The site on this DUF721 domain-containing protein posed a mixed chemical problem: nonpolar side chains, spread over helices and strands, lay among acidic and basic groups. A binder to such a surface has to displace water without leaving buried charges unpaired.

Target sequence: MASKELKNLLNSSACSDLGDIVRRARDMGELTHIVSDALPGEYAGAIVAANLREDGDLVIIAASSAWASRLRYETEVMLAAARDVGLSPVACRVRVTQS

Starting design, a helical minibinder of 94 residues: SSKEEEEVREKAVNILSDILGDKEYIRKILDKMYEKLKKELPEVYELLYIFVLRIRVFLSRVGIPPKLVEKFLKIEKILEKKAKKRRKELGLPQ

The two are predicted to dock like this:
């Protein structure tokens, strides 16, 4: 009974409320791959997320502070990657997750 | 309790906005979803469990970083245990 009700709630119209957040997360995932692919292979796994904010900042979230320090030398590469797919970032900012 | 509700809801907002930005927009969307779920789920731990689960499932479908998904999964497991305990206390079906 609880499992059936759970399945019904997961399929309910409340799904539309998450639609915009899901779309933004999908765009972030695609951008993360684009930016990561533009970097030398030694950076594999260095980027947790890349997101273009509405203020034009390309925010790069690094896997560690050590990776963040290295990624800050690659900001022009990452900006160019975003521009190559039609985006218009004005700056690149690298940070580590708040946890 | 009302304090636990607020803590879980705020944690979900913080986890998402840390990555996606726009904290107040994220809060607005999650509050809208939460209030709709609250109409269907009067027991607080089941409500919080479903709220967190729905976020995780949809984010997982679009390939969100595993570390973000893991944060929601940890909260979800805690809430699932509390919801099961509460159902036993109330004599409801498992």
């Amino acid at each position: 009974m609880a499992s059936k009700e759970l399945k019904n709630l997961l399929n309910s119209s409340a799904c539309s409320d998450l639609g915009d957040i899901v779309r933004r997360a999908r765009d972030m995932g695609e951008l993360t791959h684009i930016v990561s692919d533009a970097l030398p292979g030694e950076y594999a796994g260095a980027i947790v997320a890349a997101n273009l904010r509405e203020d034009g900042d390309l925010v790069i979230i690094a896997a560690s502070s050590a990776w963040a320090s290295r990624l800050r030398y690659e900001t022009e590469v990452m900006l160019a990657a975003a521009r190559d797919v039609g985006l218009s970032p004005v700056a690149c900012r690298v940070r580590v997750t708040q946890s | 309790s009302s304090k636990e509700e607020e803590e879980v809801r705020e944690k979900a907002v913080n986890i998402l906005s840390d990555i996606l930005g726009d904290k107040e927009y994220i809060r607005k969307i999650l509050d809208k979803m939460y209030e709709k779920l609250k109409k269907e789920l009067p027991e607080v731990y089941e409500l919080l469990y479903i709220f967190v689960l729905r976020i995780r499932v949809f984010l997982s479908r679009v390939g969100i970083p595993p570390k973000l998904v893991e944060k929601f999964l940890k909260i979800e497991k805690i809430l699932e245990k509390k919801a099961k305990k509460r159902r036993k206390e109330l004599g409801l079906p498992q």

All structures and effects on binding described here were predicted by computation, and none was measured.

## Trial 1: L30P

L30P, in helix 2 of the binder, was expected to hurt binding relative to the starting design, which remained the running best. Neither could be placed reliably on the target. Proline lacks a backbone amide hydrogen and may have disrupted the helix.

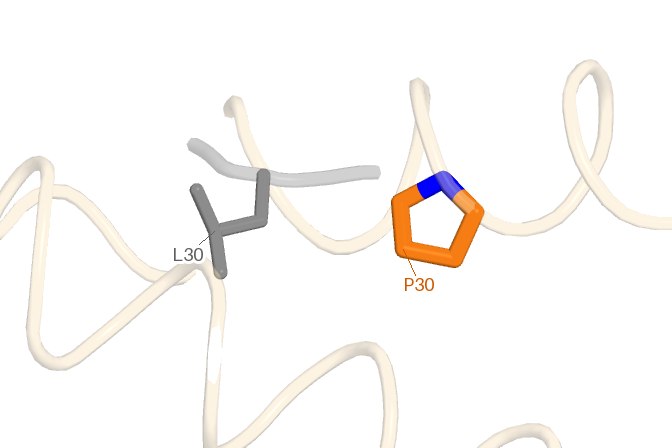
L30P, with the old side chain gray and the new one orange; target residues, blue in close-ups, were too distant to draw. Each close-up shows one of several predicted models, with close polar atoms joined by dashes; the description keeps to bonds found in a majority of the models.

## Trial 2: K32H and R54V

Together, K32H in helix 2 and R54V in helix 3 were expected to hurt. Both reduced the binder's positive charge, but no dependable complex was available to show whether that mattered.

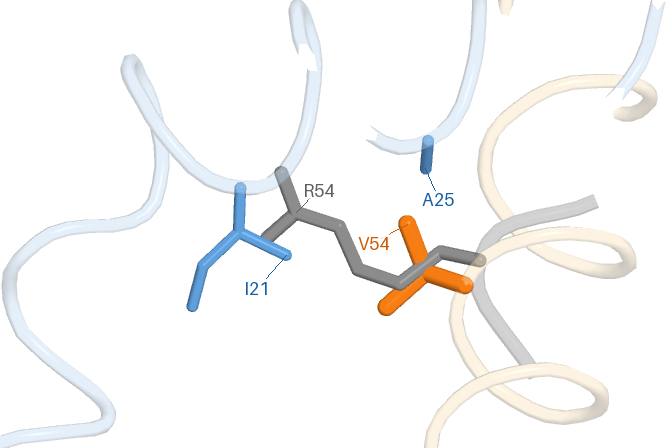
R54V near target Ile21 and Ala25, with the old binder overlaid on the new pose.

## Trial 3: D22V and R54I

Pairing the loop mutation D22V with R54I was also expected to hurt. Two charged side chains became branched hydrocarbons, and their separate effects could not be resolved.

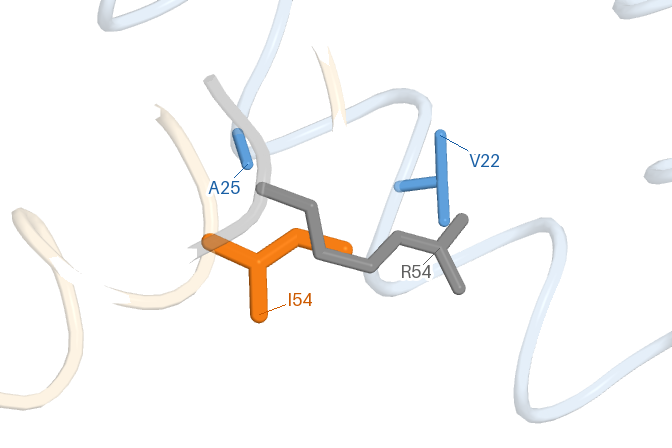
R54I near target Val22 and Ala25, with the old binder overlaid on the new pose.

## Trial 4: D18N

In helix 1, D18N was expected to hurt. Asparagine kept roughly the shape of aspartate, suggesting that the lost charge mattered, although the binding mode remained uncertain.

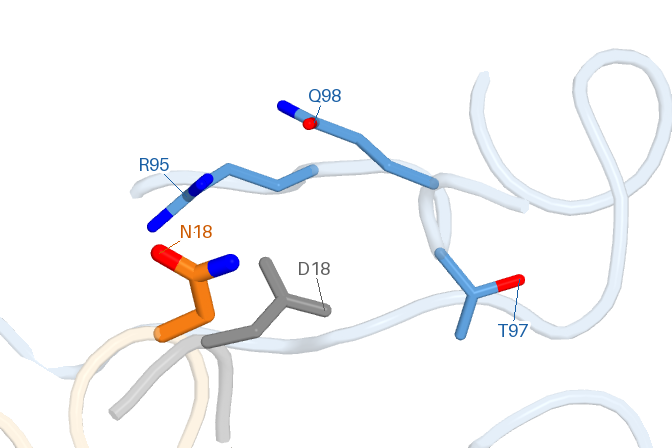
D18N beside target Arg95, Thr97 and Gln98.

## Trial 5: L16Y and F58L

The combination of L16Y and F58L was expected to hurt. Helix 1 gained an aromatic ring and helix 3 lost one, with no trustworthy contacts to explain the result.

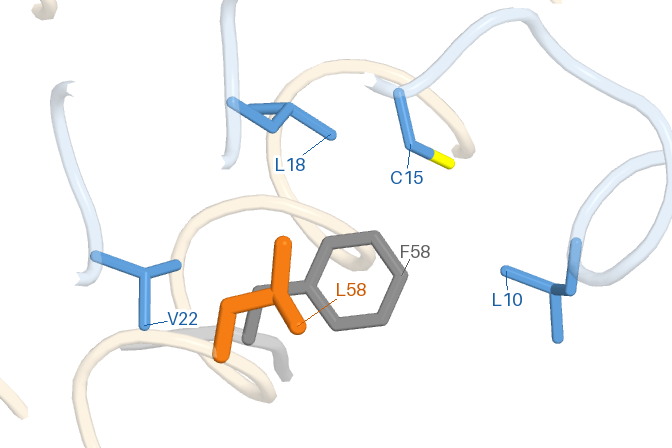
F58L among target Leu10, Cys15, Leu18 and Val22.

## Trial 6: P65Y

P65Y, in a binder loop, was expected to hurt. Proline restricts the backbone, so tyrosine may have loosened the loop while adding bulk.

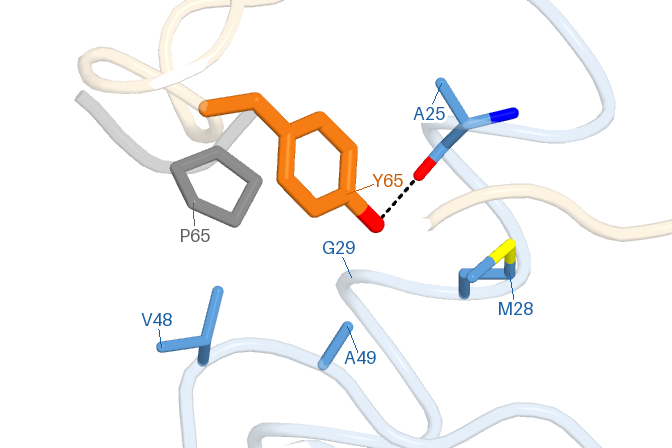
P65Y with target Ala25, Met28, Gly29, Val48 and Ala49.

## Trial 7: S17M and M33K

Introducing S17M with M33K was expected to hurt. Helix 1 traded a small hydroxyl for a long nonpolar chain, and helix 2 acquired a charge. The complex was too uncertain to implicate either change.

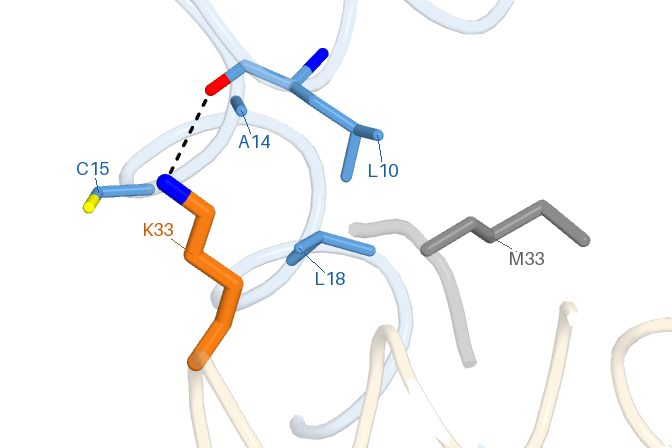
M33K near target Leu10, Ala14, Cys15 and Leu18, with the old binder overlaid on the new pose.

## Trial 8: D22Q and Y25T

D22Q and Y25T were jointly expected to hurt. They neutralized a loop carboxylate and removed a ring from helix 2, leaving the binder's placement unresolved.

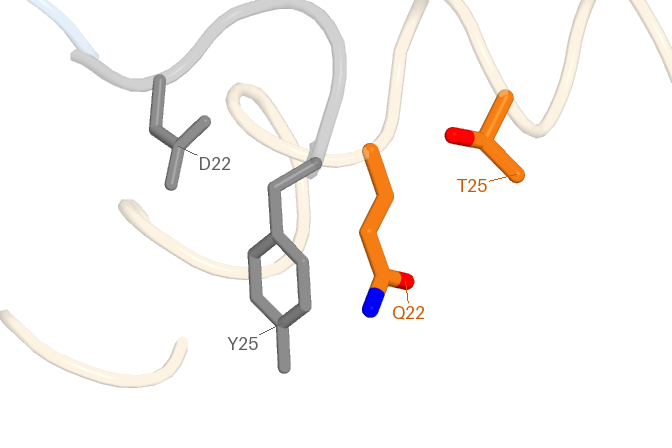
D22Q and Y25T in an overlay, with no target residue close enough to draw.

## Trial 9: Y25T and I55M

With I55M as its partner, Y25T was again expected to hurt. The shared loss of tyrosine was a possible cause, but so was the more flexible methionine in helix 3.

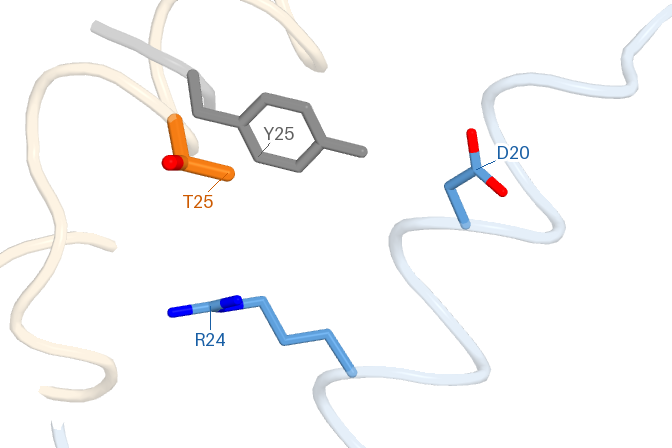
Y25T beside target Asp20 and Arg24.

## Trial 10: Y25N and K36H

Two helix 2 mutations, Y25N and K36H, were expected to hurt. Every variant lacking binder Tyr25 had fared worse, hinting at a role for it, though it was never changed alone.

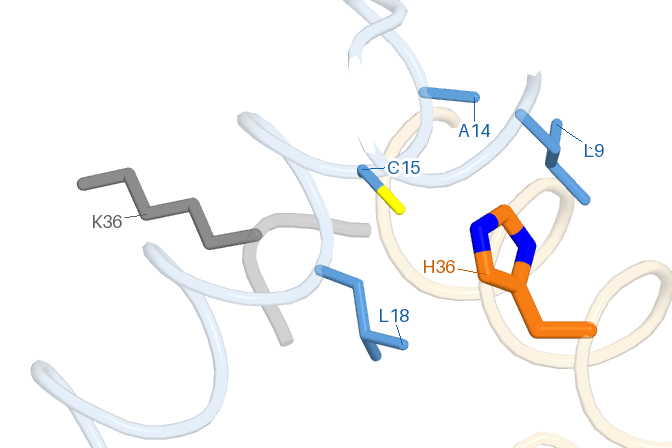
K36H near target Leu9, Ala14, Cys15 and Leu18, with the old binder overlaid on the new pose.

## Trial 11: L20Q

L20Q was expected to hurt, leaving the starting design as the running best. A polar amide in place of leucine may have weakened nonpolar packing by helix 1, but no reliable contacts confirmed this.

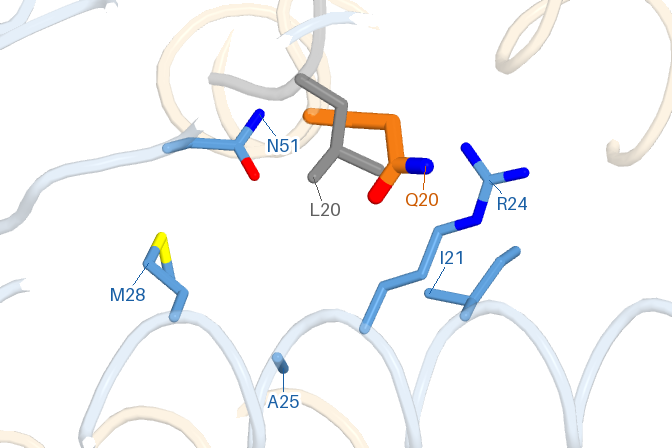
L20Q with target Ile21, Arg24, Ala25, Met28 and Asn51.

## Trial 12: I19F

I19F, in helix 1, was expected to help greatly, and the variant became the running best. With isoleucine the binder had lacked a well-defined placement. Phe19 now lay against target Met28, Val48, Ala49, Ile61 and Thr97, with backbone hydrogen bonds to target Asn51 and Arg53. The larger, flat ring probably filled a nonpolar hollow between a target helix and the strands, anchoring the binder. As the only mutation, it accounted for the gain.

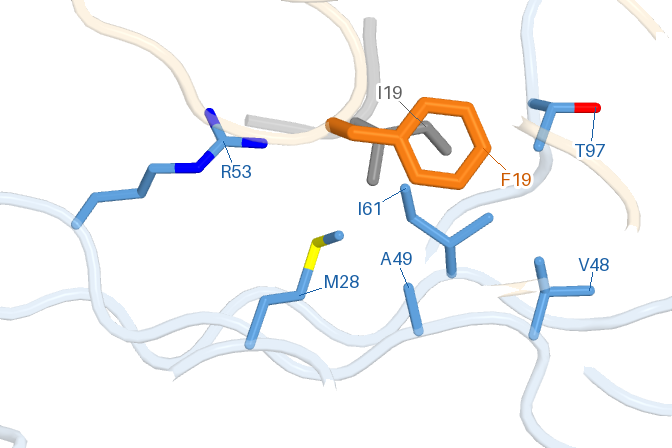
I19F among target Met28, Val48, Ala49, Arg53, Ile61 and Thr97.

## Trial 13: I29N and K71V

Adding I29N and K71V was expected to hurt severely, and neither was kept. In the running best, Ile29 of helix 2 rested against target Asp17 and Ile21, while Lys71 of helix 4 donated a hydrogen bond to the backbone of target Gln98. The variant could no longer be positioned with confidence. Asparagine suits nonpolar packing poorly and valine's side chain cannot form hydrogen bonds, so either could have been responsible.

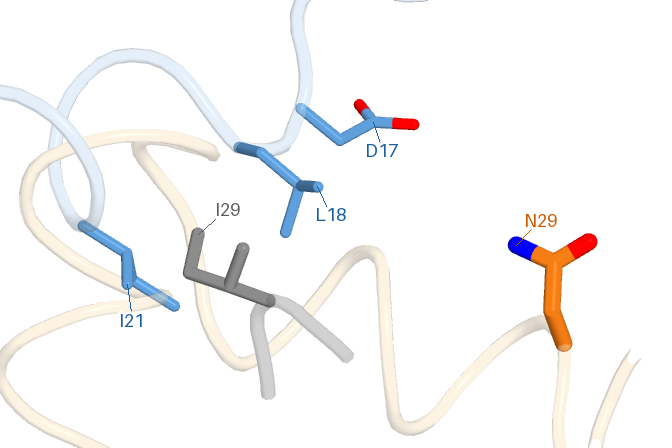
I29N near target Asp17, Leu18 and Ile21, with the variant overlaid on the earlier pose.

## Trial 14: R54L and F58S

In helix 3, R54L and F58S were together expected to help, and both were carried forward. Binder Arg54 had hydrogen-bonded to the backbone of target Leu9 and contacted Leu10 and Cys15; Leu54 gave up the bond and lay against all three. Binder Phe58 had leaned on target Leu18, whereas Ser58 only grazed Cys15, Leu18 and Val22.

Elsewhere, binder Met33 and Leu37 reached target Ala14, and binder Lys36 reached target Ser13. Binder Leu59 and Val62 lost contact with target Ile21 and Ala25, respectively. Leucine plausibly suited the nonpolar patch, and the small serine may have let helix 2 settle closer, but neither was tested alone. The earlier variants with valine or isoleucine at binder position 54 had different partner mutations and lacked Phe19, so they were not directly comparable.

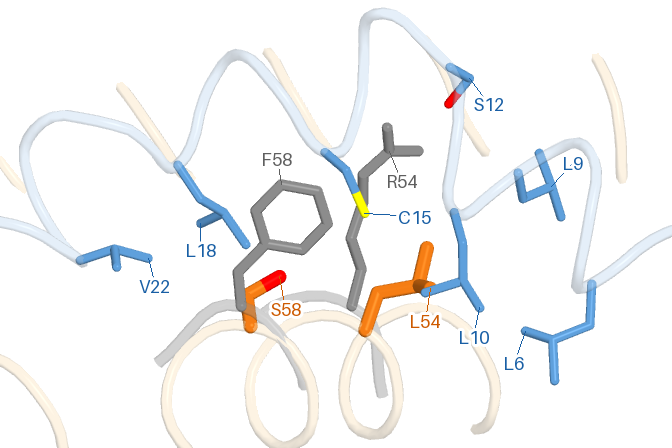
R54L and F58S with target Leu6, Leu9, Leu10, Ser12, Cys15, Leu18 and Val22.

## Trial 15: D22E and E40D

D22E with E40D was expected to hurt badly, and the running best stood. Binder Asp22 had formed a salt bridge with target Arg24, close to the like charge of target Glu54, while binder Glu40 had only brushed target Leu9. Both mutations preserved charge, yet the binding mode became uncertain. A longer side chain at position 22 may have misaligned the bridge or increased repulsion, or aspartate may have destabilized helix 2.

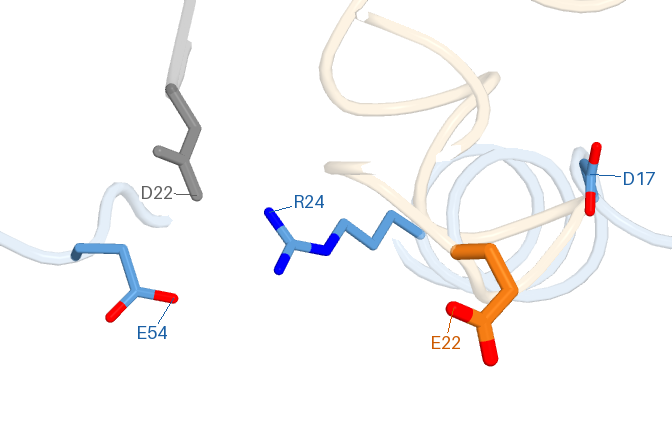
D22E near target Asp17, Arg24 and Glu54, with the variant overlaid on the earlier pose.

## Trial 16: D18Y and P65F

The pair D18Y and P65F was expected to hurt and was dropped. Binder Asp18 had made a salt bridge with target Arg95 and a hydrogen bond to the backbone of Gln98. Tyr18 lost both, along with a backbone bond to Arg95; it lay against target Ile61, Arg95 and Gln98 and bonded to the backbone of Val96. Binder Phe65 touched target Met28 and Ala49, as proline had.

Binder Ile50 and Ile64 gained contacts, while Phe19, Ile29 and Leu53 parted from target Val48, Asp17 and Leu6, respectively. Loss of the carboxylate would fit the D18N result, and loss of the proline would fit P65Y, so both may have contributed.

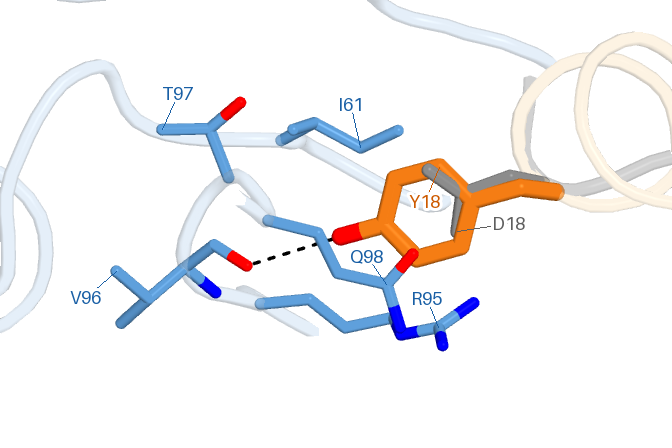
D18Y beside target Ile61, Arg95, Val96, Thr97 and Gln98.

## Trial 17: L53F and I64A

L53F in helix 3, combined with I64A in the following loop, was expected to help, and both were retained. Each kept its predecessor's partner: target Leu6 for Phe53 and target Ala25 for Ala64. Binder Ile50 and Pro65 gained contact with target Leu9 and Gly29, while binder Leu54 and Leu59 drew away from target Cys15 and Val22. The hydrogen bond from binder Lys71 moved along the target backbone from Gln98 to Ser99. These exchanges suggested a small repositioning but did not clearly explain the gain.

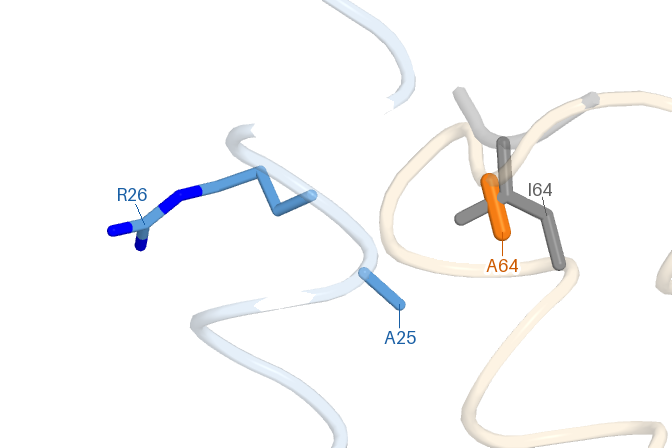
I64A beside target Ala25 and Arg26.

## The resulting design and its interface

The best design overall carried I19F, L53F, R54L, F58S and I64A. It was predicted to bind far better than the starting design, through a confidently modelled interface.

Final sequence: SSKEEEEVREKAVNILSDFLGDKEYIRKILDKMYEKLKKELPEVYELLYIFVFLIRVSLSRVGAPPKLVEKFLKIEKILEKKAKKRRKELGLPQ

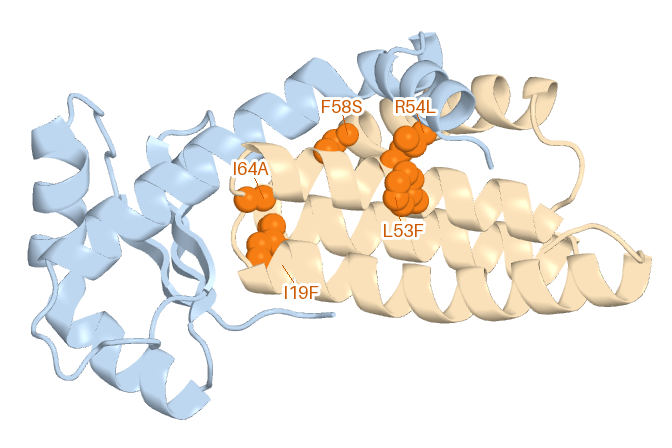
The final complex, with the target pale blue, the binder pale orange and side chains that differ from the start as orange spheres.

Above all, the predictions favored phenylalanine at binder position 19, against target Met28, Val48, Ala49 and Ile61. Along the target's helices they favored nonpolar side chains: binder Leu16, Ile26 and Ile29 on target Ile21, Met33 and Ile55 on target Leu18, and Ile50, Phe53 and Leu54 across target Leu6, Leu9 and Leu10. Small residues at binder positions 58 and 64 were favored too, though, like those at 53 and 54, they were only tested in pairs.

Around this surface, the favored design matched the target's charges, with binder Asp18 opposite Arg95, Asp22 opposite Arg24 and Lys36 opposite Asp17, while binder Tyr25 hydrogen-bonded to target Asp20. Single mutations argued against neutralizing binder Asp18, making Leu20 polar, putting proline into helix 2 or replacing Pro65 with an aromatic residue. Paired mutations suggested, less firmly, keeping Tyr25, Ile29 and Lys71, and avoiding even a charge-preserving change at Asp22.